Side-chain replacements in a minibinder against a pirin C-terminal domain-containing protein

The target is a pirin C-terminal domain-containing protein from Gammaproteobacteria, possibly a single domain of it.

Target sequence: MRKTFEFEVKGHNVKITNSWFSGAKLYVNGDLKDTDKTRVARGDVALLATNLGEAGFLQIKPLSTPFTVEMDAYLVVGNNSEHVYSSHKQLNQ

The starting design is a helical minibinder of 93 residues: DELEEKEDKLEEMIIKIIKTLAKLRGEKFYKVAEKLFEELIDKMESFGLLKKKGESAIEIVVDNLLAAGISKKEARRLRKIWRKLVRKRLASQ

Folding the sequences together gives this model.
Amino acid sequence: MRKTFEFEVKGHNVKITNSWFSGAKLYVNGDLKDTDKTRVARGDVALLATNLGEAGFLQIKPLSTPFTVEMDAYLVVGNNSEHVYSSHKQLNQ
Amino acid sequence: DELEEKEDKLEEMIIKIIKTLAKLRGEKFYKVAEKLFEELIDKMESFGLLKKKGESAIEIVVDNLLAAGISKKEARRLRKIWRKLVRKRLASQ
């Protein structure tokens, strides 16, 4: 089933699409930046990633669950990794 | 696009197959699986996707059912049922 995840980070519009046959696709400001066709993702590997320039390095960790997929996004700046988006967890401020 | 629409329809069928089979046990599980696989194969063939996507389809089904708790033995038997049906269908063309 096709699923779409959208969020904003540091002024960039991020969209991720996922389906079983097409895989996962990462878009930033409408431009396709990365793709991944891993069937079963365990939530601990950045299977999609792109550089956001001065804003940092964006990492997406897909998590496969029965019948669906969830997404967690992290923004890496230097030695710091901030959890900036989750489709299935409420994030602390 | 037309390919994405066909893939989305196939994924809807796959979701229903997984949900139906997750509720069944014993020989009824395999009997129902064979019937549902024939229906999926019919649709994939009508879309012209059976050869290209057939193995992906069964692995998606099996991966989700394994996550839902079926055994490796059950998964192997499902793959055998699927491959026999696909082989029979392709041999008749």

The target's site consists mostly of loops, which contribute Met1, Arg2, Ser19, Trp20, Phe21, Ser22, Arg39, Val40, Pro66 and Phe67, along with the strand residues Ser64 and Thr65. The binder meets it with helices 1 and 3. Every structure and binding effect described here is computed, not measured. Each step makes one replacement in the binder and compares it with the parent, the best design so far.

The first step, K53R in helix 3, is predicted to leave binding about the same. Lysine and arginine both lie against the target's Phe21. Each offers a long, positively charged chain to the ring, which probably makes them interchangeable. The parent keeps Lys53.

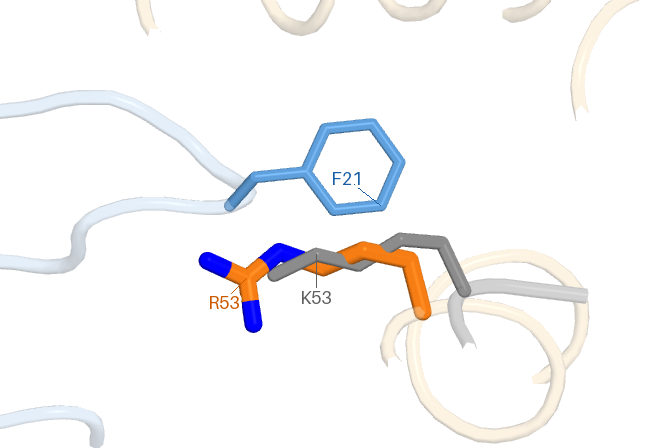
K53R beside the target's Phe21, with the old side chain in gray, the new one in orange and target residues in blue. In every panel, a dashed line is a polar contact in that particular model; the description keeps to bonds found in a majority of the models.

Y30F, in helix 2, makes no appreciable difference to predicted binding. Neither ring has a steady contact with the target, so removing the hydroxyl takes nothing from the interface. Tyr30 stays.

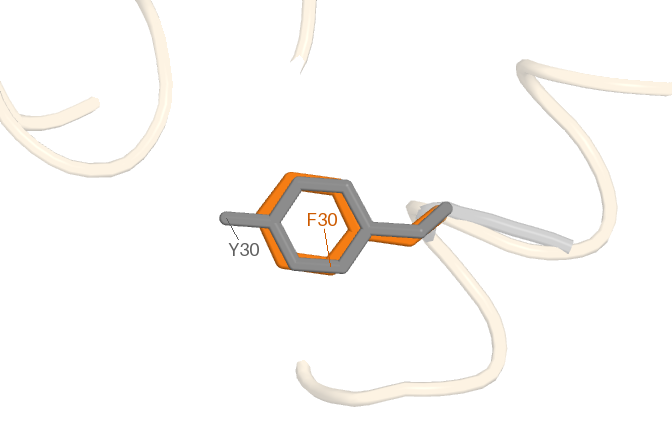
Y30F, with no target residue near enough to draw.

I18L, in helix 1, is predicted to strengthen binding. Isoleucine touches the target's Phe67, while leucine reaches Trp20 as well. Leucine branches farther from the backbone, which may fit it better between these rings. The binder's Asn64 and Ala68 also gain contact with Phe67, and its Ala67 with Pro66. This design becomes the parent.

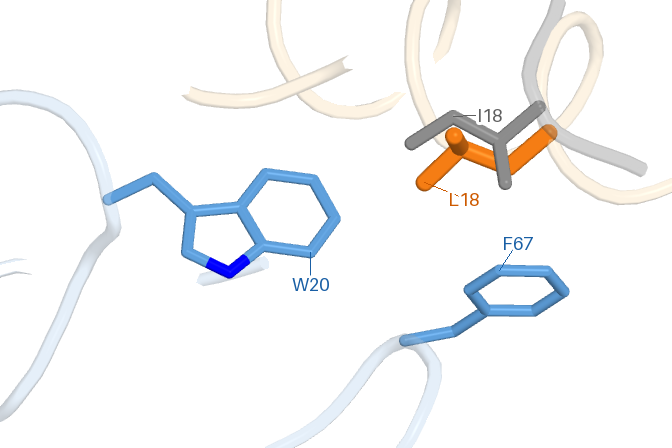
I18L with the target's Trp20 and Phe67.

With A67M, in helix 3, the prediction is for stronger binding. Alanine reaches only the target's Pro66, whereas methionine extends over Ser64 and Thr65 too. The longer nonpolar chain probably covers surface that a methyl group leaves open. Met67 is carried forward.

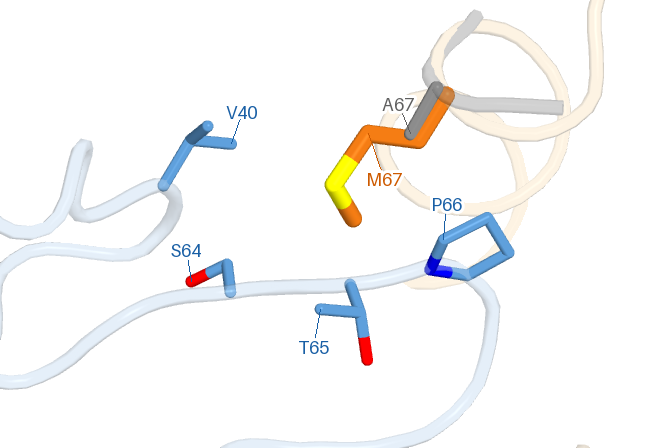
A67M with the target's Val40, Ser64, Thr65 and Pro66.

N64Y, in helix 3, is predicted to weaken binding greatly. Asparagine rests against the target's Trp20 and Phe67 and hydrogen-bonds to the Phe67 backbone. Tyrosine gives up Phe67, touches Trp20, Ser64, Thr65 and Pro66, and hydrogen-bonds to Trp20, Ser64 and the Arg39 backbone. Despite these new bonds, the ring may be too bulky, since the binder's Ala22 and Ala68 also lose Phe67. Asn64 stays.

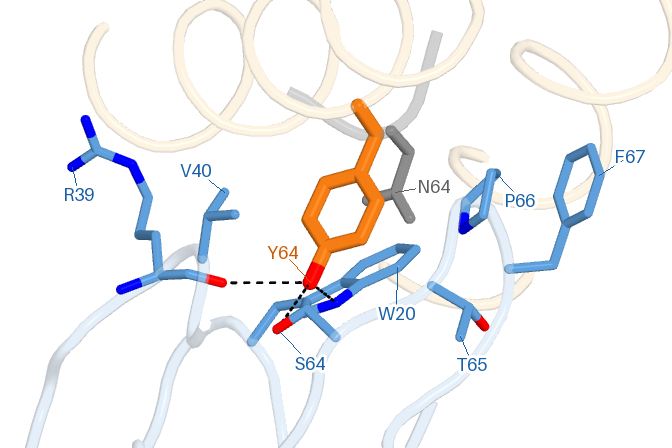
N64Y among the target's Trp20, Arg39, Val40 and Ser64 through Phe67.

Predicted binding hardly moves with A22V in helix 1. Valine touches the target's Phe67 just as alanine does, and its extra bulk finds no new partner. The parent retains Ala22.

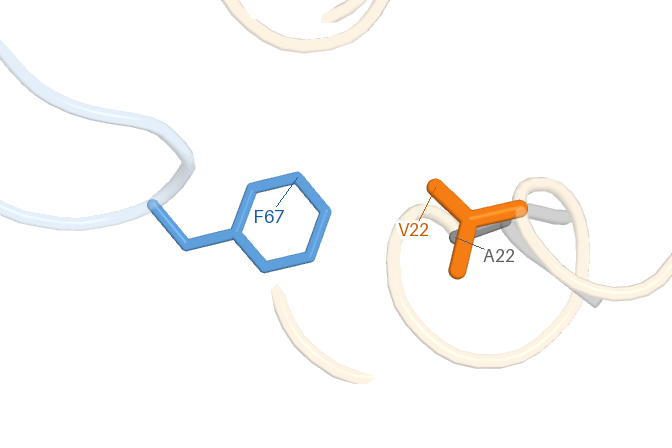
A22V beside the target's Phe67.

E59K, in helix 3, is expected to bind about as well as the parent. Both side chains lie against the target's Arg39 without a salt bridge, which may explain why reversing the charge matters so little. Other contacts shift, and the binder's Asn64 loses its hydrogen bond to the target's Phe67, suggesting that this bond is dispensable. Glu59 remains.

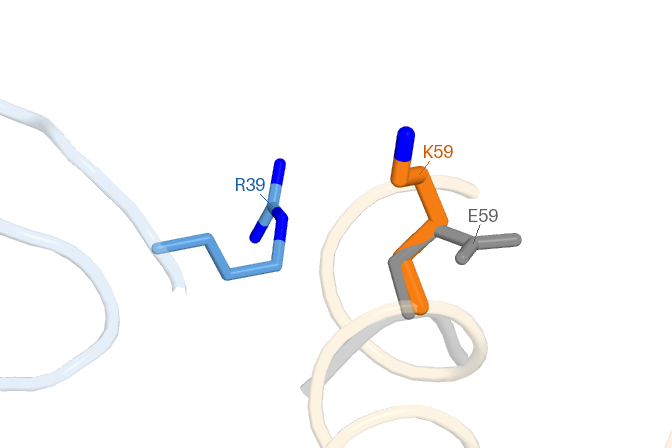
E59K beside the target's Arg39.

For I60M, in helix 3, the prediction is weaker binding. Methionine still touches the target's Trp20 and Phe21, but the binder's Ala57 loses Phe21, and its Ala22 and Ala68 lose Phe67. Compact, branched isoleucine probably lets the surrounding helices sit closer than a longer chain does. Ile60 is kept.

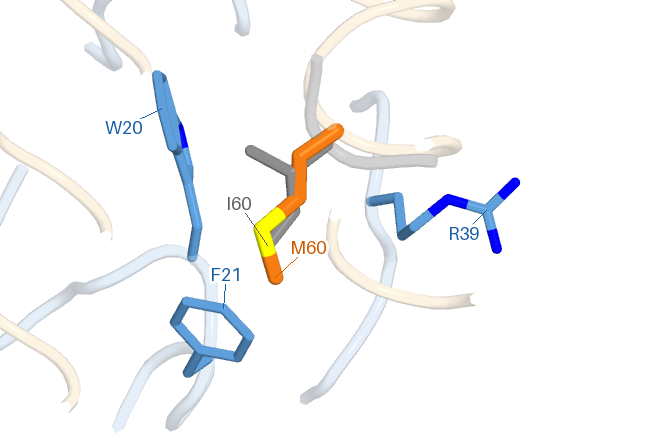
I60M with the target's Trp20, Phe21 and Arg39.

M67L leaves predicted binding essentially unchanged. Leucine covers the target's Ser64, Thr65 and Pro66 as methionine does. Taken with the earlier alanine, this suggests that the position needs nonpolar reach more than one particular shape. Met67 stays.

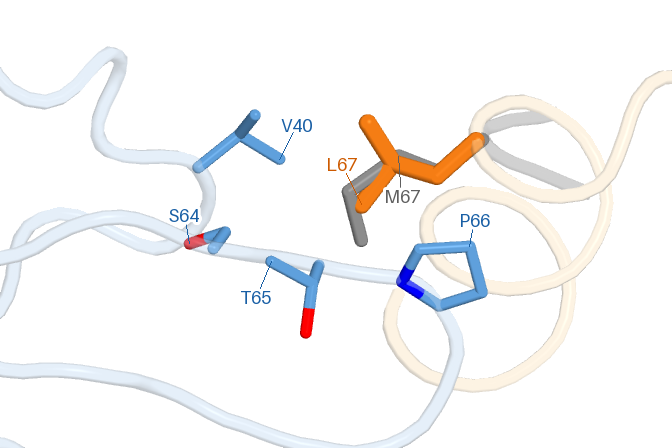
M67L with the target's Val40, Ser64, Thr65 and Pro66.

K19R, in helix 1, has little effect on computed binding. Lysine lies against the target's Phe67, while arginine only grazes it, so this contact seems to contribute little. The parent keeps Lys19.

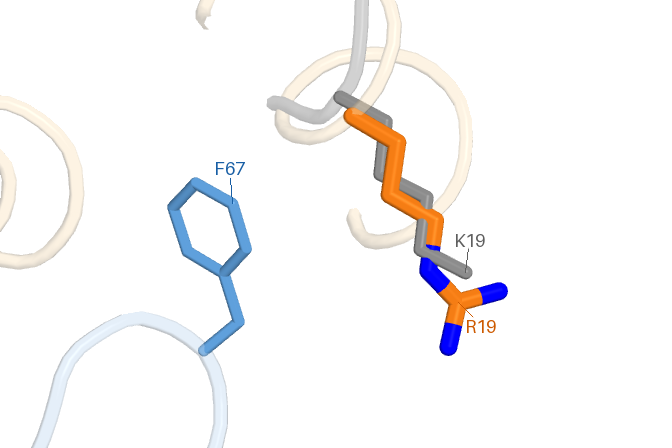
K19R beside the target's Phe67.

Binding is predicted to hold steady with E4Q in helix 1. In this parent, glutamate makes only faint contact with the target's Arg2, and glutamine settles against it. A negative charge appears unnecessary here. Glu4 is retained.

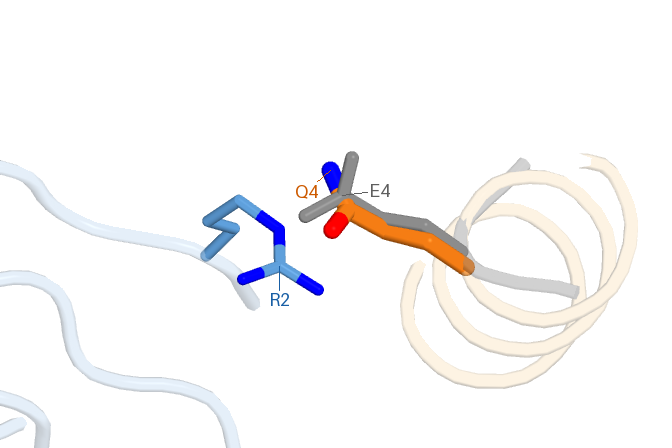
E4Q beside the target's Arg2.

I60F is predicted to weaken binding severely. Phenylalanine keeps the target's Trp20 and Phe21 and adds Arg39. However, the binder's Glu11 loses both its contact with Phe21 and its hydrogen bond to that residue's backbone, and Ala22 loses Phe67. As with methionine, a poorly fitting side chain seems to disturb other contacts, this time at greater cost. Ile60 stays.

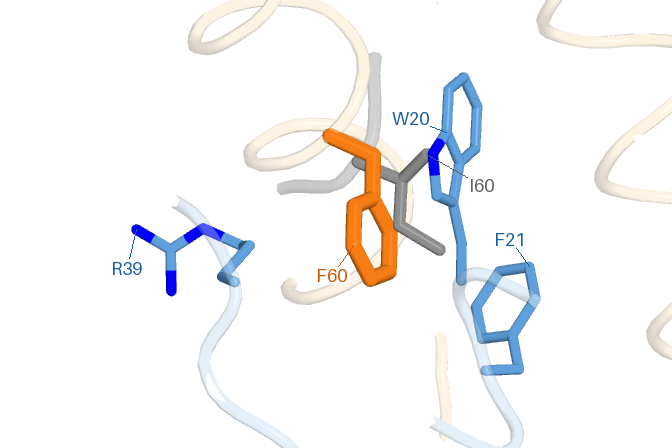
I60F with the target's Trp20, Phe21 and Arg39.

A57N, in helix 3, weakens predicted binding. Alanine sits against the target's Phe21, but asparagine scarcely meets it, and the binder's neighboring Ser56 loses the ring too. A larger, polar group probably suits this close approach less well than a methyl. Ala57 remains.

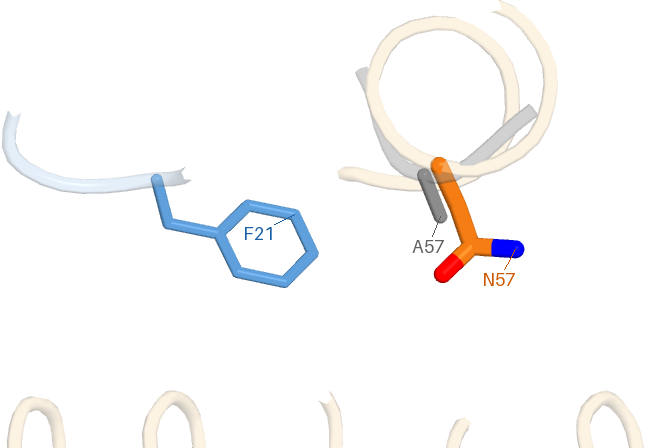
A57N beside the target's Phe21.

L18T is expected to weaken binding. Threonine keeps the target's Phe67 but loses Trp20, and the binder's Ala22 and Asn64 come away from Phe67. Shorter and more polar than leucine, it seems unable to bridge the rings. The parent keeps Leu18.

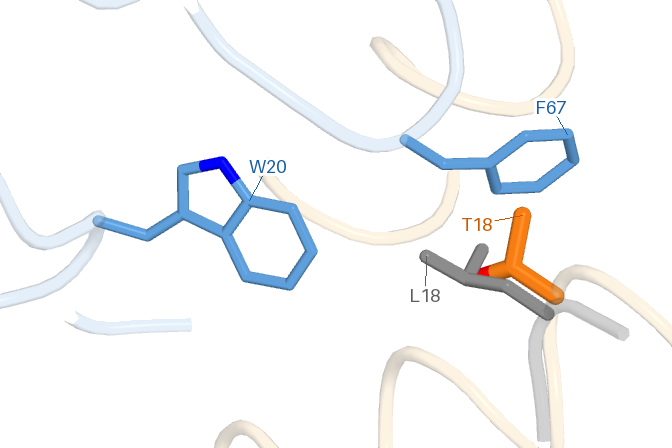
L18T with the target's Trp20 and Phe67.

With E11D, in helix 1, predicted binding weakens sharply. Glutamate hydrogen-bonds to the backbone of the target's Met1, Trp20 and Phe21, and lies against these and Ser19. Aspartate keeps only the bond to Met1 and contact with Met1 and Trp20. The charge is the same, so the likely cause is reach: one methylene shorter, the side chain cannot span these backbone groups. Glu11 stays.

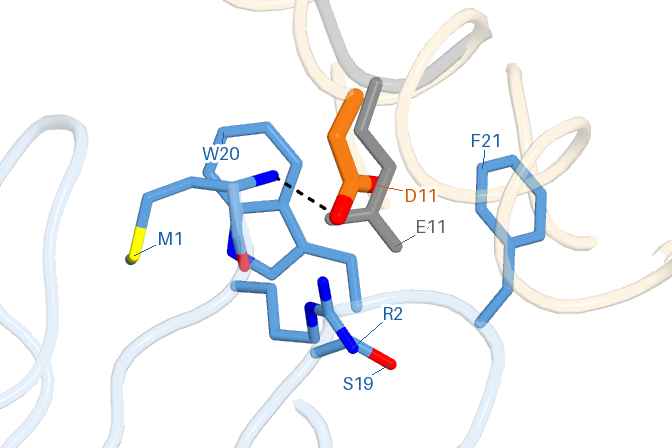
E11D with the target's Met1, Arg2, Ser19, Trp20 and Phe21.

K51E, in helix 3, produces no notable change in predicted binding. Neither residue makes lasting contact with the target, which probably explains why either charge serves. Lys51 is kept.

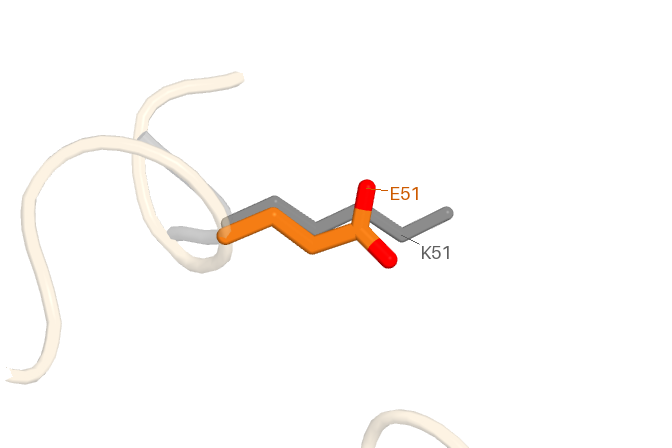
K51E, with no target residue close enough to show.

I15L, in helix 1, is predicted to strengthen binding. Isoleucine touches the target's Met1 and Trp20, and leucine adds Phe67, apparently joining up the nonpolar patch. The binder's Asp8, Glu12 and Asn64 gain contact with Arg2, Met1 and Pro66, respectively. Meanwhile Glu59 leaves Arg39, and Asn64 leaves Phe67, hydrogen bond included. This design becomes the parent.

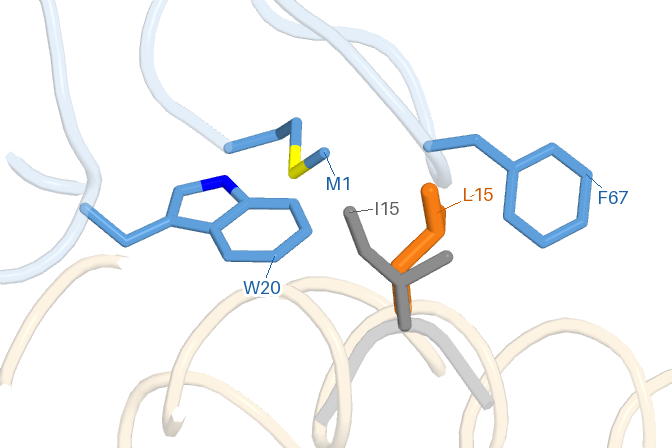
I15L with the target's Met1, Trp20 and Phe67.

For L18S, weaker binding is predicted. Serine, like threonine, touches the target's Phe67 but misses Trp20. The binder's Ala22 loses Phe67 and its Ala57 loses Phe21. A new salt bridge from the binder's Glu59 to Arg39 apparently cannot make up for the lost nonpolar contact. Leu18 stays.

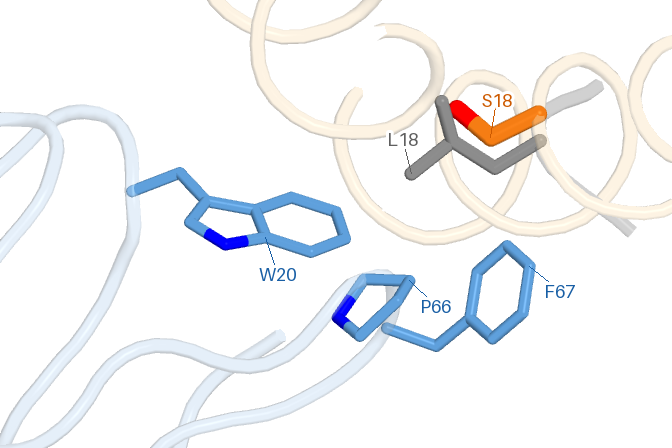
L18S with the target's Trp20, Pro66 and Phe67.

The best design overall carries I15L, I18L and A67M, and is predicted to bind far more strongly than the start, with a confidently modelled interface.

Final sequence: DELEEKEDKLEEMILKILKTLAKLRGEKFYKVAEKLFEELIDKMESFGLLKKKGESAIEIVVDNLLMAGISKKEARRLRKIWRKLVRKRLASQ

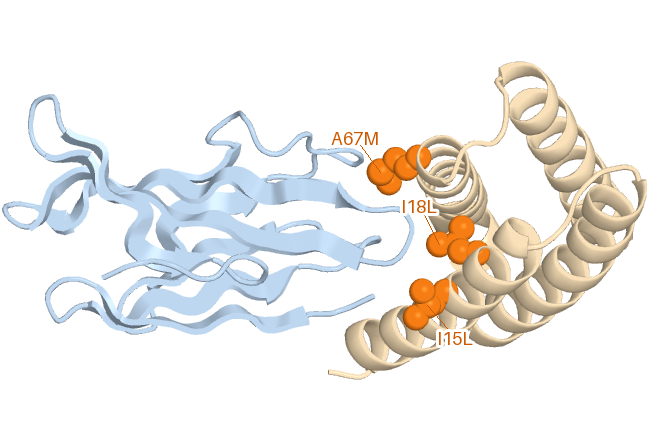
The final complex, with the target in pale blue, the binder in pale orange and side chains that differ from the start as orange spheres.

The predictions favor a binder that fits nonpolar side chains closely around the target's Trp20, Phe21 and Phe67. On the binder, that means leucine at positions 15 and 18, each reaching both Trp20 and Phe67, isoleucine at 60 against Trp20 and Phe21, and a small alanine at 57 beside Phe21. Position 67 does well with methionine or leucine, long enough to cover the target's Ser64, Thr65 and Pro66. The key polar residue is the binder's Glu11, whose length lets it hydrogen-bond to the backbone of Met1, Trp20 and Phe21.

The predictions disfavor shortening the binder's Glu11, placing small polar residues at 18, asparagine at 57, methionine at 60, and especially aromatic rings at 60 or 64, even when these make new contacts. The replacements tried at binder positions 4, 19, 22, 30, 51, 53 and 59 matter little. At the positions tested, predicted binding to this target appears to depend more on shape and reach than on charge.